A nanobody against 5-hydroxyisourate hydrolase

The target, 5-hydroxyisourate hydrolase: MLFKMFGSQMISLLLLIPLTTWSASVPMVSISSHVLDTTIGKPAEGVMIVSHLLEGKIWKEIGTTFTGKDGRVKSVSPQFLLRNGTYKLFFDVESYFNKTGVESFYPYVEVVFKVNEPVHYHIPLTVTPYSYSTYRGS

The starting nanobody, numbered sequentially like the target: QVQLQESGGGLVEAGGSLRLSCLGSGLTDDFASAGWFRQAPGKEREFVASIIIKTGKTNYADSVKGRFTISRDNAKNTVYLQMSSLKPEDTAVYYCAGQLEDGDGVWGQGTQVTVSS

Predicted starting complex, target first:
């Protein structure tokens, strides 16, 4: 009948769990893009995307990226801490089409959009030499 | 999980100065950028300042330009916000924030700054 009491004291020490859950879980703003060449029905690789944030009346360049083999960029500004504001993506579609001798009606395409929540924004572009479309994707 | 810890908040008179610190394990190795946001009662969290970890290039909100300076000490895994010429409208909870190289974001817990008139 000795030593029945050792097990109950171990339970009291389990209440000293460190509070590792107090780090913020609120997402930050993130912006991705995807370029589809709808003349050939394939992702557009190597498209230069220059991202900007509006400060007052001036567009501040915040990043330069190139679409990968899948036509995507995970972040249009991987070295810039994003926040709420008005953004512009500049797409150098002319250089892309020039690689295969295709003349583009567009020297570039720009897409301007608002960011007002700390969530992910996907800004796809479909493009031909004579047309483009964009929408807020997911 | 990467964690950011702020310190240096407190009560200060208008026109005064404070320095906030943000310590994060792996801040210099895993983060592309870091910065500060603030949230006053009843307002949305707003951007204050940021720094690109590798280059030291800085960015500021218009409301703090010329009064606040962000800096980093890569050896200490620390980012600083030097605040001067403080105004009552600077009263807020200040959050350290970081963007990892993969684009994911991390918040600190916040530190209260109160500027009395």

All structures were computed rather than measured, as was every verdict on whether a change strengthened, weakened or maintained binding.

The first candidate, A32N+S50F, ranked far worse than the starting design. The nanobody's Ala32, in CDR1, had rested against the target's Gln79, and its Ser50, in CDR2, against the target's Leu81. With both enlarged, no reliable complex emerged. Crowding was a plausible cause, though neither mutation could be singled out.

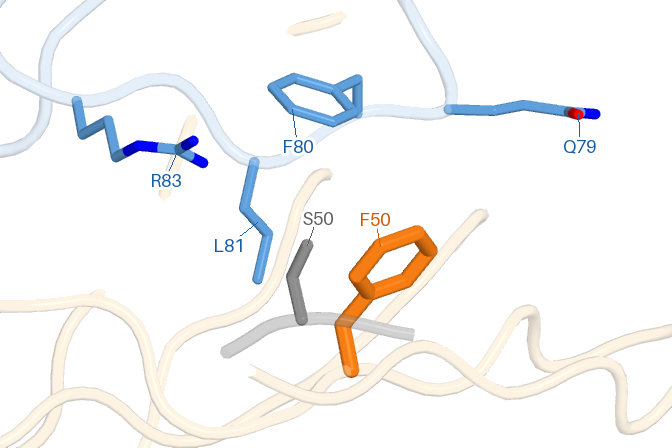
S50F is shown near the target's Gln79, Phe80, Leu81 and Arg83, with the old side chain gray, the new one orange and target residues blue. These views use one predicted model apiece and draw its polar contacts as dashes; a bond that most other predictions lack is treated as absent in the text.

S33H+A34P was predicted to bind much more weakly than the starting design. In CDR1, Ser33 had grazed the target's Gln79, Phe80 and Leu81, while Ala34 just reached the same leucine. The candidate could not be placed with confidence. Histidine may have been too bulky, or proline may have distorted the backbone.

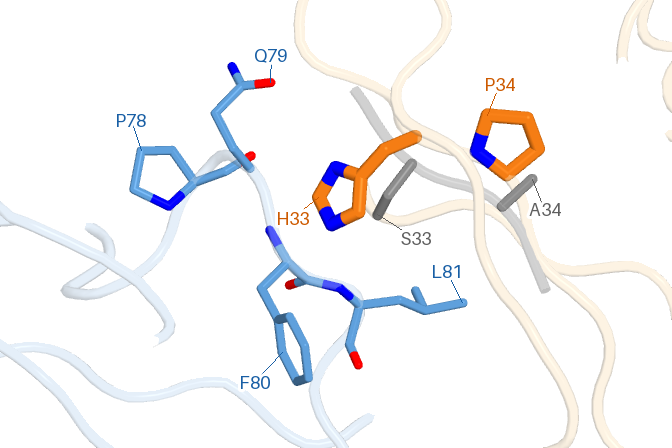
S33H+A34P is shown with the target's Pro78, Gln79, Phe80 and Leu81.

I52K+G98D also ranked far below the starting design. Ile52 of CDR2 had lain against the target's Gln79, and Gly98 of CDR3 had skimmed the target's Met28 and Leu81. No trustworthy pose was found, perhaps because charges are costly to bury beside largely nonpolar groups.

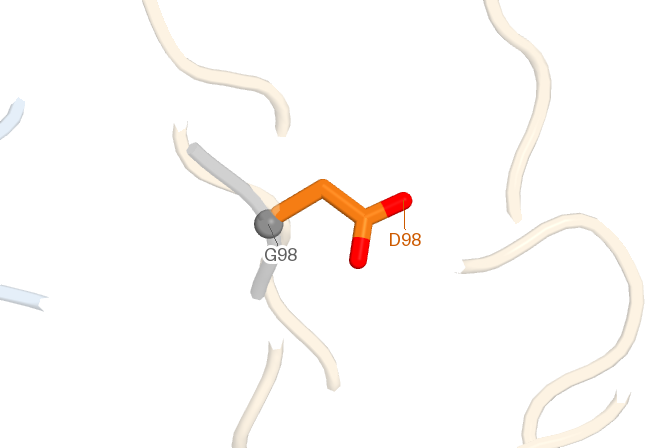
G98D is laid onto the earlier design's pose, with no target residue close enough to be drawn.

S33V+D102E was predicted to bind far better and became the current lead. Where Ser33 had made only glancing contact, valine packed against the target's Gln79, Phe80 and Leu81, and its compact, nonpolar side chain seemed well matched to that patch. In CDR3, Asp102 had brushed the target's Lys74, whereas Glu102 found no consistent partner. Elsewhere, framework Glu44 gained a hydrogen bond to the target's Asn84, while the nanobody's Gln99 lost its bonds to the target backbone at Ser77 and Pro78. The contacts pointed to valine, although the mutations were not separated.

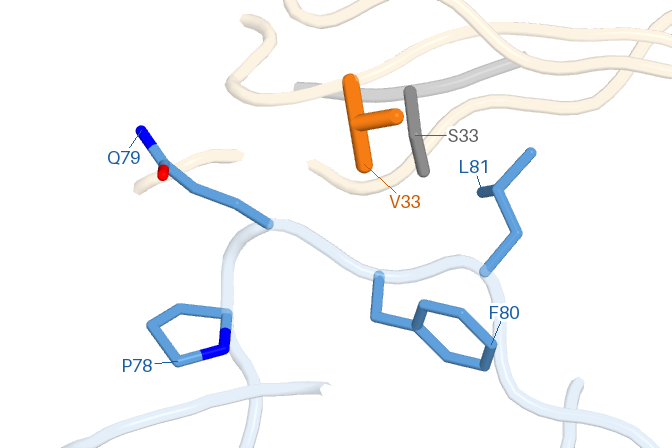
S33V is shown with the target's Pro78, Gln79, Phe80 and Leu81.

I52S+G98F ranked far worse than the current lead. Ser52 replaced isoleucine's packing on the target's Gln79 with a hydrogen bond. Phe98, despite its size, only grazed the target's Met28 and lost glycine's slight contact with Leu81. The pose shifted, bringing the nanobody's Gln99 against the target's Met28, Val29 and Leu81 but breaking the bond from framework Glu44 to the target's Asn84. The new contacts evidently did not compensate.

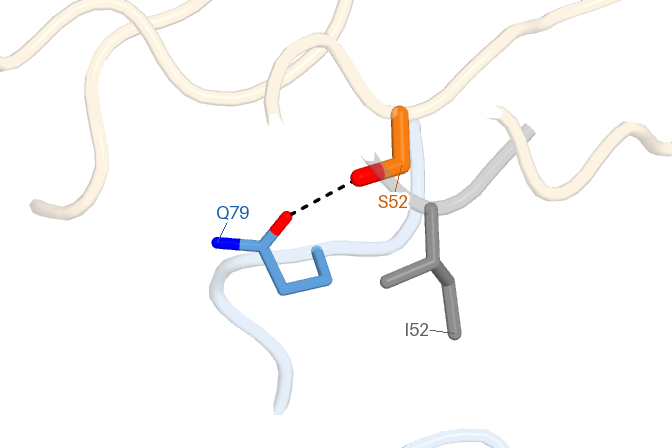
I52S is shown with the target's Gln79.

For I52R+G98N, predicted binding was much weaker, and no dependable complex was obtained. A long, charged arginine replaced the isoleucine lying on the target's Gln79, and asparagine added a side chain near the target's Met28 and Leu81. Either could have spoiled the fit, and asparagine also reduced the backbone freedom that glycine allows.

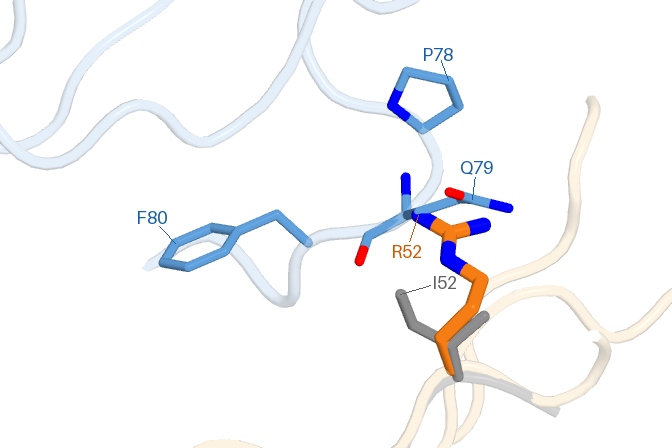
I52R is laid onto the earlier design's pose beside the target's Pro78, Gln79 and Phe80.

I52V+Q99W ranked far below the current lead and gave no credible pose. Valine trimmed a single methyl group from the residue touching the target's Gln79. Tryptophan was the more drastic substitution, putting a broad ring where the nanobody's Gln99 had lightly met the target's Pro78 and Leu81, which made it the likelier suspect.

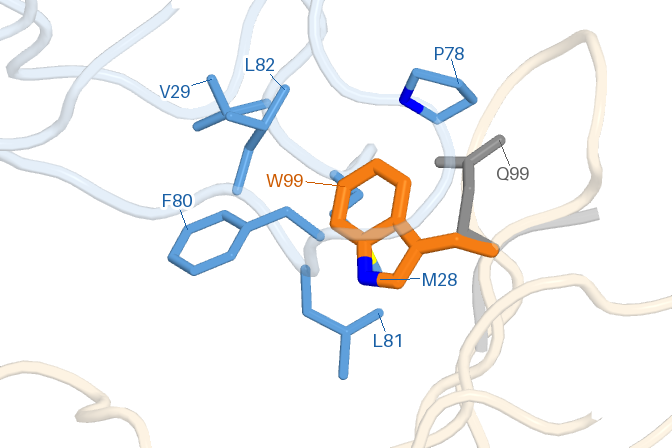
Q99W is laid onto the earlier design's pose among the target's Met28, Val29, Pro78, Phe80, Leu81 and Leu82.

A34G+A97F was predicted to bind far worse. Both alanines had lain at the edge of the target's Leu81, with Ala97 of CDR3 also close to the target's Met28. The complex could no longer be modelled confidently. Glycine might have loosened CDR1, or phenylalanine might have needed more room than the site offered.

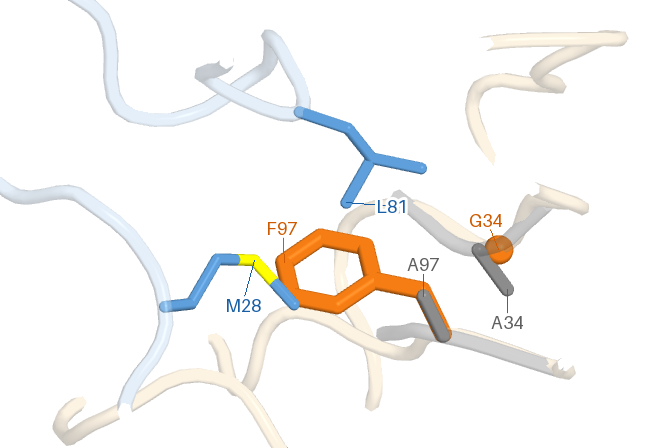
A34G+A97F is laid onto the earlier design's pose near the target's Met28 and Leu81.

With N59M+G98Y, the ranking was again far worse and the pose unresolved. Asn59 of CDR2 had formed a hydrogen bond to the target's Lys60, which methionine was poorly equipped to keep. Tyrosine meanwhile placed a large ring at the former glycine near the target's Met28 and Leu81. The two costs could not be told apart.

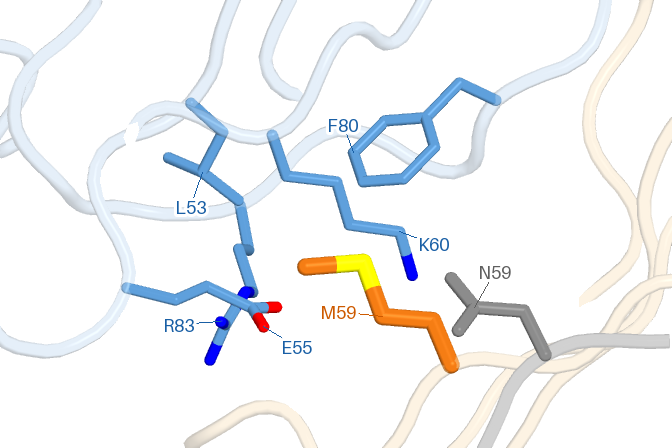
N59M is shown with the target's Leu53, Glu55, Lys60, Phe80 and Arg83.

A34M+N59D ranked better and took over as the current lead. Asp59 turned the hydrogen bond with the target's Lys60 into salt bridges with Lys60 and Arg83, a natural pairing, although it also sat near the like charge of the target's Glu55. Met34 touched the target's Leu81 only lightly, as alanine had. The nanobody's Gln99 gained hydrogen bonds to the target backbone at Ser77, Pro78 and Phe80, while framework Phe37 lost its packing on the target's Arg83. The salt bridges offered one explanation, but a contribution from methionine could not be excluded.

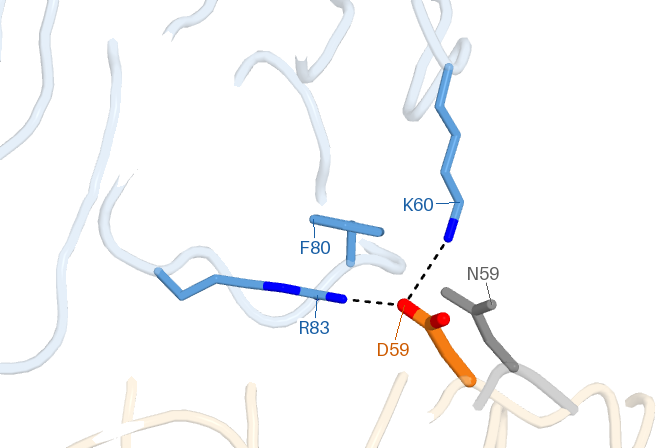
N59D is shown with the target's Lys60, Phe80 and Arg83.

D59N+E102D, a pair of reversions, ranked about level with the current lead, which was retained. Asn59 gave up the salt bridges, escaped the repulsion from the target's Glu55 and again formed a hydrogen bond to the target's Lys60. Asp102 made a salt bridge with the target's Lys74, which glutamate had only brushed. The effects may have cancelled, or both may have been small. Neither Asp59 nor Glu102 appeared indispensable.

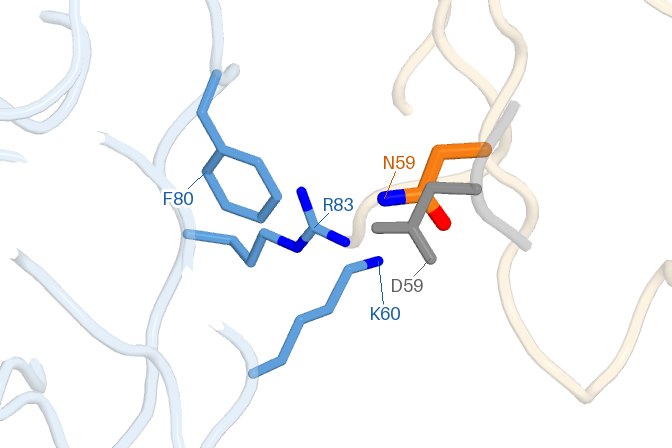
D59N is shown with the target's Lys60, Phe80 and Arg83.

I52V+L100G was predicted to bind more tightly and became the current lead. Val52 preserved the packing on the target's Gln79, and Gly100 of CDR3, like leucine, only skimmed the target's Pro78. The visible differences lay elsewhere. The nanobody's Phe37, Phe47 and Gln99 gained packing on the target's Arg83, Leu81 and Met28, respectively, while Gln99 lost its bonds to the target backbone at Ser77, Pro78 and Phe80. Smaller residues may have let the surfaces settle together. Valine's acceptability here also implicated tryptophan in the earlier I52V+Q99W result.

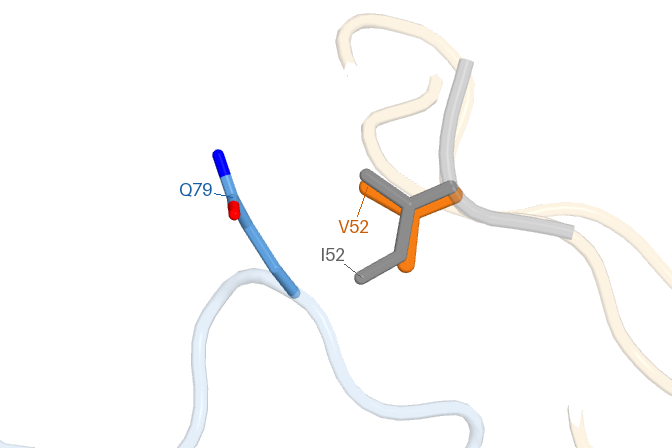
I52V is shown with the target's Gln79.

A97W+G100I ranked far worse than the new lead. Trp97 packed against the target's Met28 and Leu81, which alanine had scarcely reached, but Ile100 made no lasting contact. Framework Phe37 and Arg45 gained packing on the target's Met28 and Val26, while the nanobody's Ala32, Val33 and Phe37 lost their hold on the target's Gln79, Phe80 and Arg83, respectively. Added bulk seemed to improve one side of the interface at the other's expense.

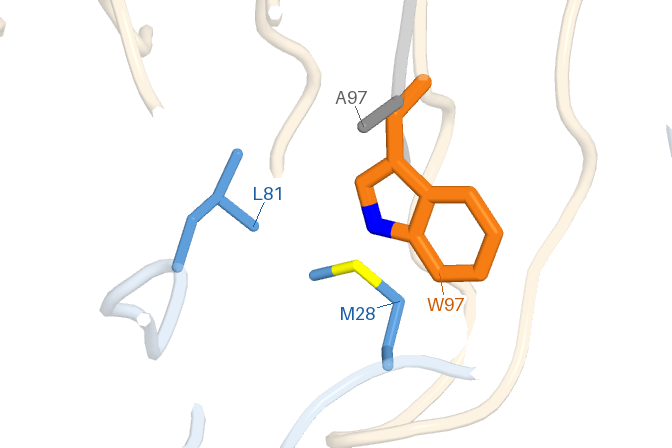
A97W is shown with the target's Met28 and Leu81.

K54H+E101F was predicted to bind more weakly. Position 54 of CDR2 had no steady partner as either residue. In CDR3, Glu101 had packed on the target's Pro78, yet the more hydrophobic phenylalanine hardly reached it. The nanobody's Ala97 gained packing on the target's Leu81, and its Gln99 traded contacts with the target's Met28 and Val29 for backbone hydrogen bonds at Ser77 and Pro78. A less favorable seating of CDR3 may have been responsible.

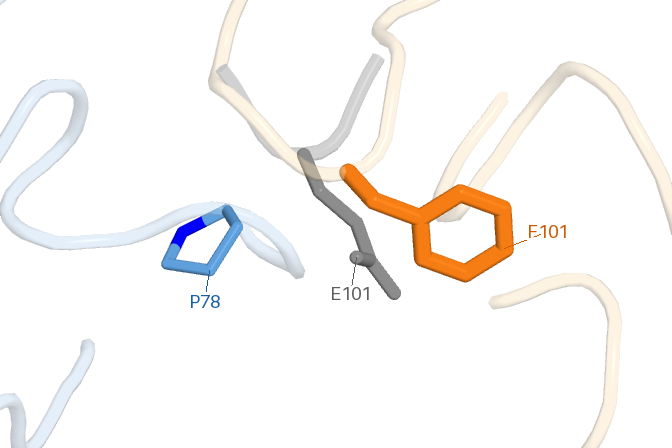
E101F is shown with the target's Pro78.

V33Y+G98W fell far below the current lead in the ranking and yielded no reliable complex. Val33 had fitted against the target's Gln79, Phe80 and Leu81, while Gly98 had just touched the target's Met28. Large aromatic side chains may have overfilled either site, echoing the earlier candidates with rings at these positions.

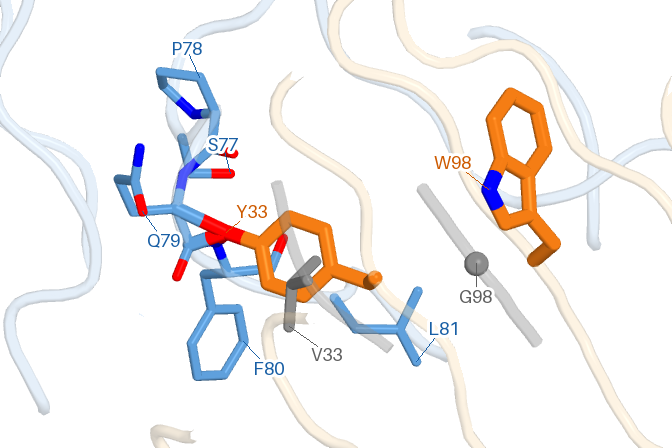
V33Y+G98W is shown with the target's Ser77, Pro78, Gln79, Phe80 and Leu81.

G35E+G100A was predicted to bind far more weakly, and its pose remained uncertain. Gly35 of CDR1 had bordered the target's Leu81, and Gly100 the target's Pro78. Since earlier leads had accommodated leucine at position 100, alanine seemed a lesser concern than a charged glutamate beside the target's leucine.

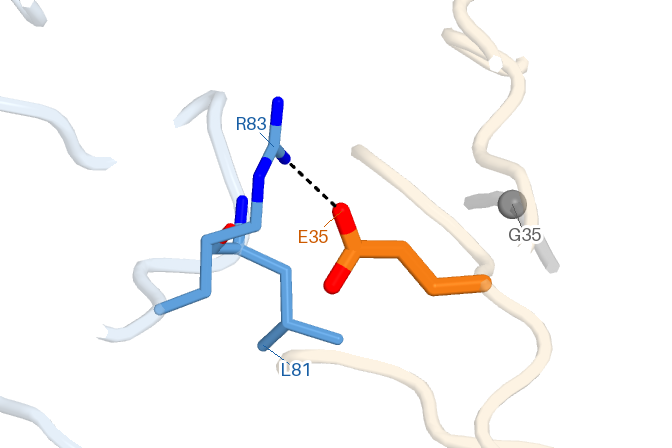
G35E is shown with the target's Leu81 and Arg83.

S50T+G105F likewise ranked far worse, with no convincing placement on the target. Threonine added a branch to the serine packed against the target's Leu81, and phenylalanine replaced a CDR3 glycine that had grazed the target's Met28. Crowding or an altered loop shape could have accounted for the result.

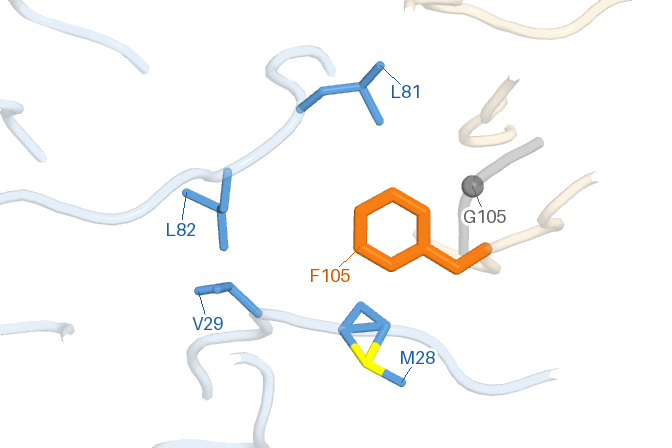
G105F is shown with the target's Met28, Val29, Leu81 and Leu82.

G98D+G103T was predicted to bind much worse than the current lead. Asp98 kept glycine's faint contact with the target's Met28, while Thr103 lost glycine's light touch on the target's Ser30 and Ser75. The nanobody's Ala32 and Glu102 also stopped packing on the target's Gln79 and Lys74, respectively. These modest changes did not fully explain so large a drop, and CDR3 may have depended on the flexibility of its glycines.

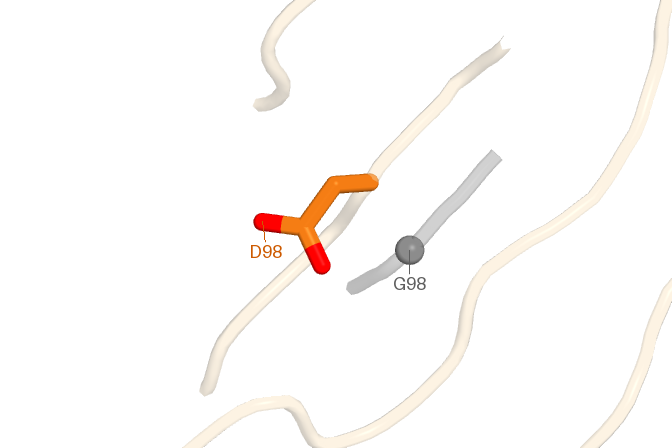
G98D is shown with no target residue close enough to be drawn.

The best design overall therefore carried S33V+A34M+I52V+N59D+L100G+D102E. It ranked far better than the starting nanobody, and its interface was predicted with confidence.

Its sequence: QVQLQESGGGLVEAGGSLRLSCLGSGLTDDFAVMGWFRQAPGKEREFVASIVIKTGKTDYADSVKGRFTISRDNAKNTVYLQMSSLKPEDTAVYYCAGQGEEGDGVWGQGTQVTVSS

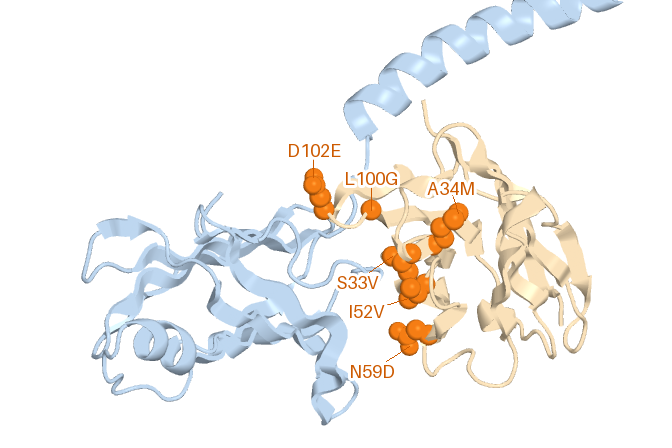
The whole final complex is shown with the target pale blue, the nanobody pale orange and side chains that differ from the start as orange spheres.

The predictions favored compact side chains against the target's Gln79, Phe80 and Leu81, supplied by the nanobody's Ala32, Val33, Ser50 and Val52. Framework aromatics completed this patch, with Phe37 and Phe47 on the target's Leu81 and Arg83, while Trp107 covered the target's Val26 and Met28 and bonded to the Val26 backbone. In CDR3, Gln99 combined packing on the target's Met28 and Leu81 with hydrogen bonds to the target backbone at Val29 and Leu82, and Glu101 lay against the target's Pro78.

Polar partners were favored around this core: the nanobody's Glu44 for the target's Asn84, an acid at position 102 for the target's Lys74, and Asp59 for the target's Lys60 and Arg83. Asn59 ranked comparably when paired with Asp102. Met34 and Gly100 accompanied improvements, though their contacts did not show why.

The predictions disfavored aromatic replacements at nanobody positions 33, 50, 97, 99, 101 and 105, long positive side chains at 52, and a charge at 35. Every candidate that replaced Gly98 ranked far worse. Because mutations always came in pairs, these cautions remained inferences, but together they favored small residues at close contacts, preserved CDR3 glycines and complementary charges at the rim.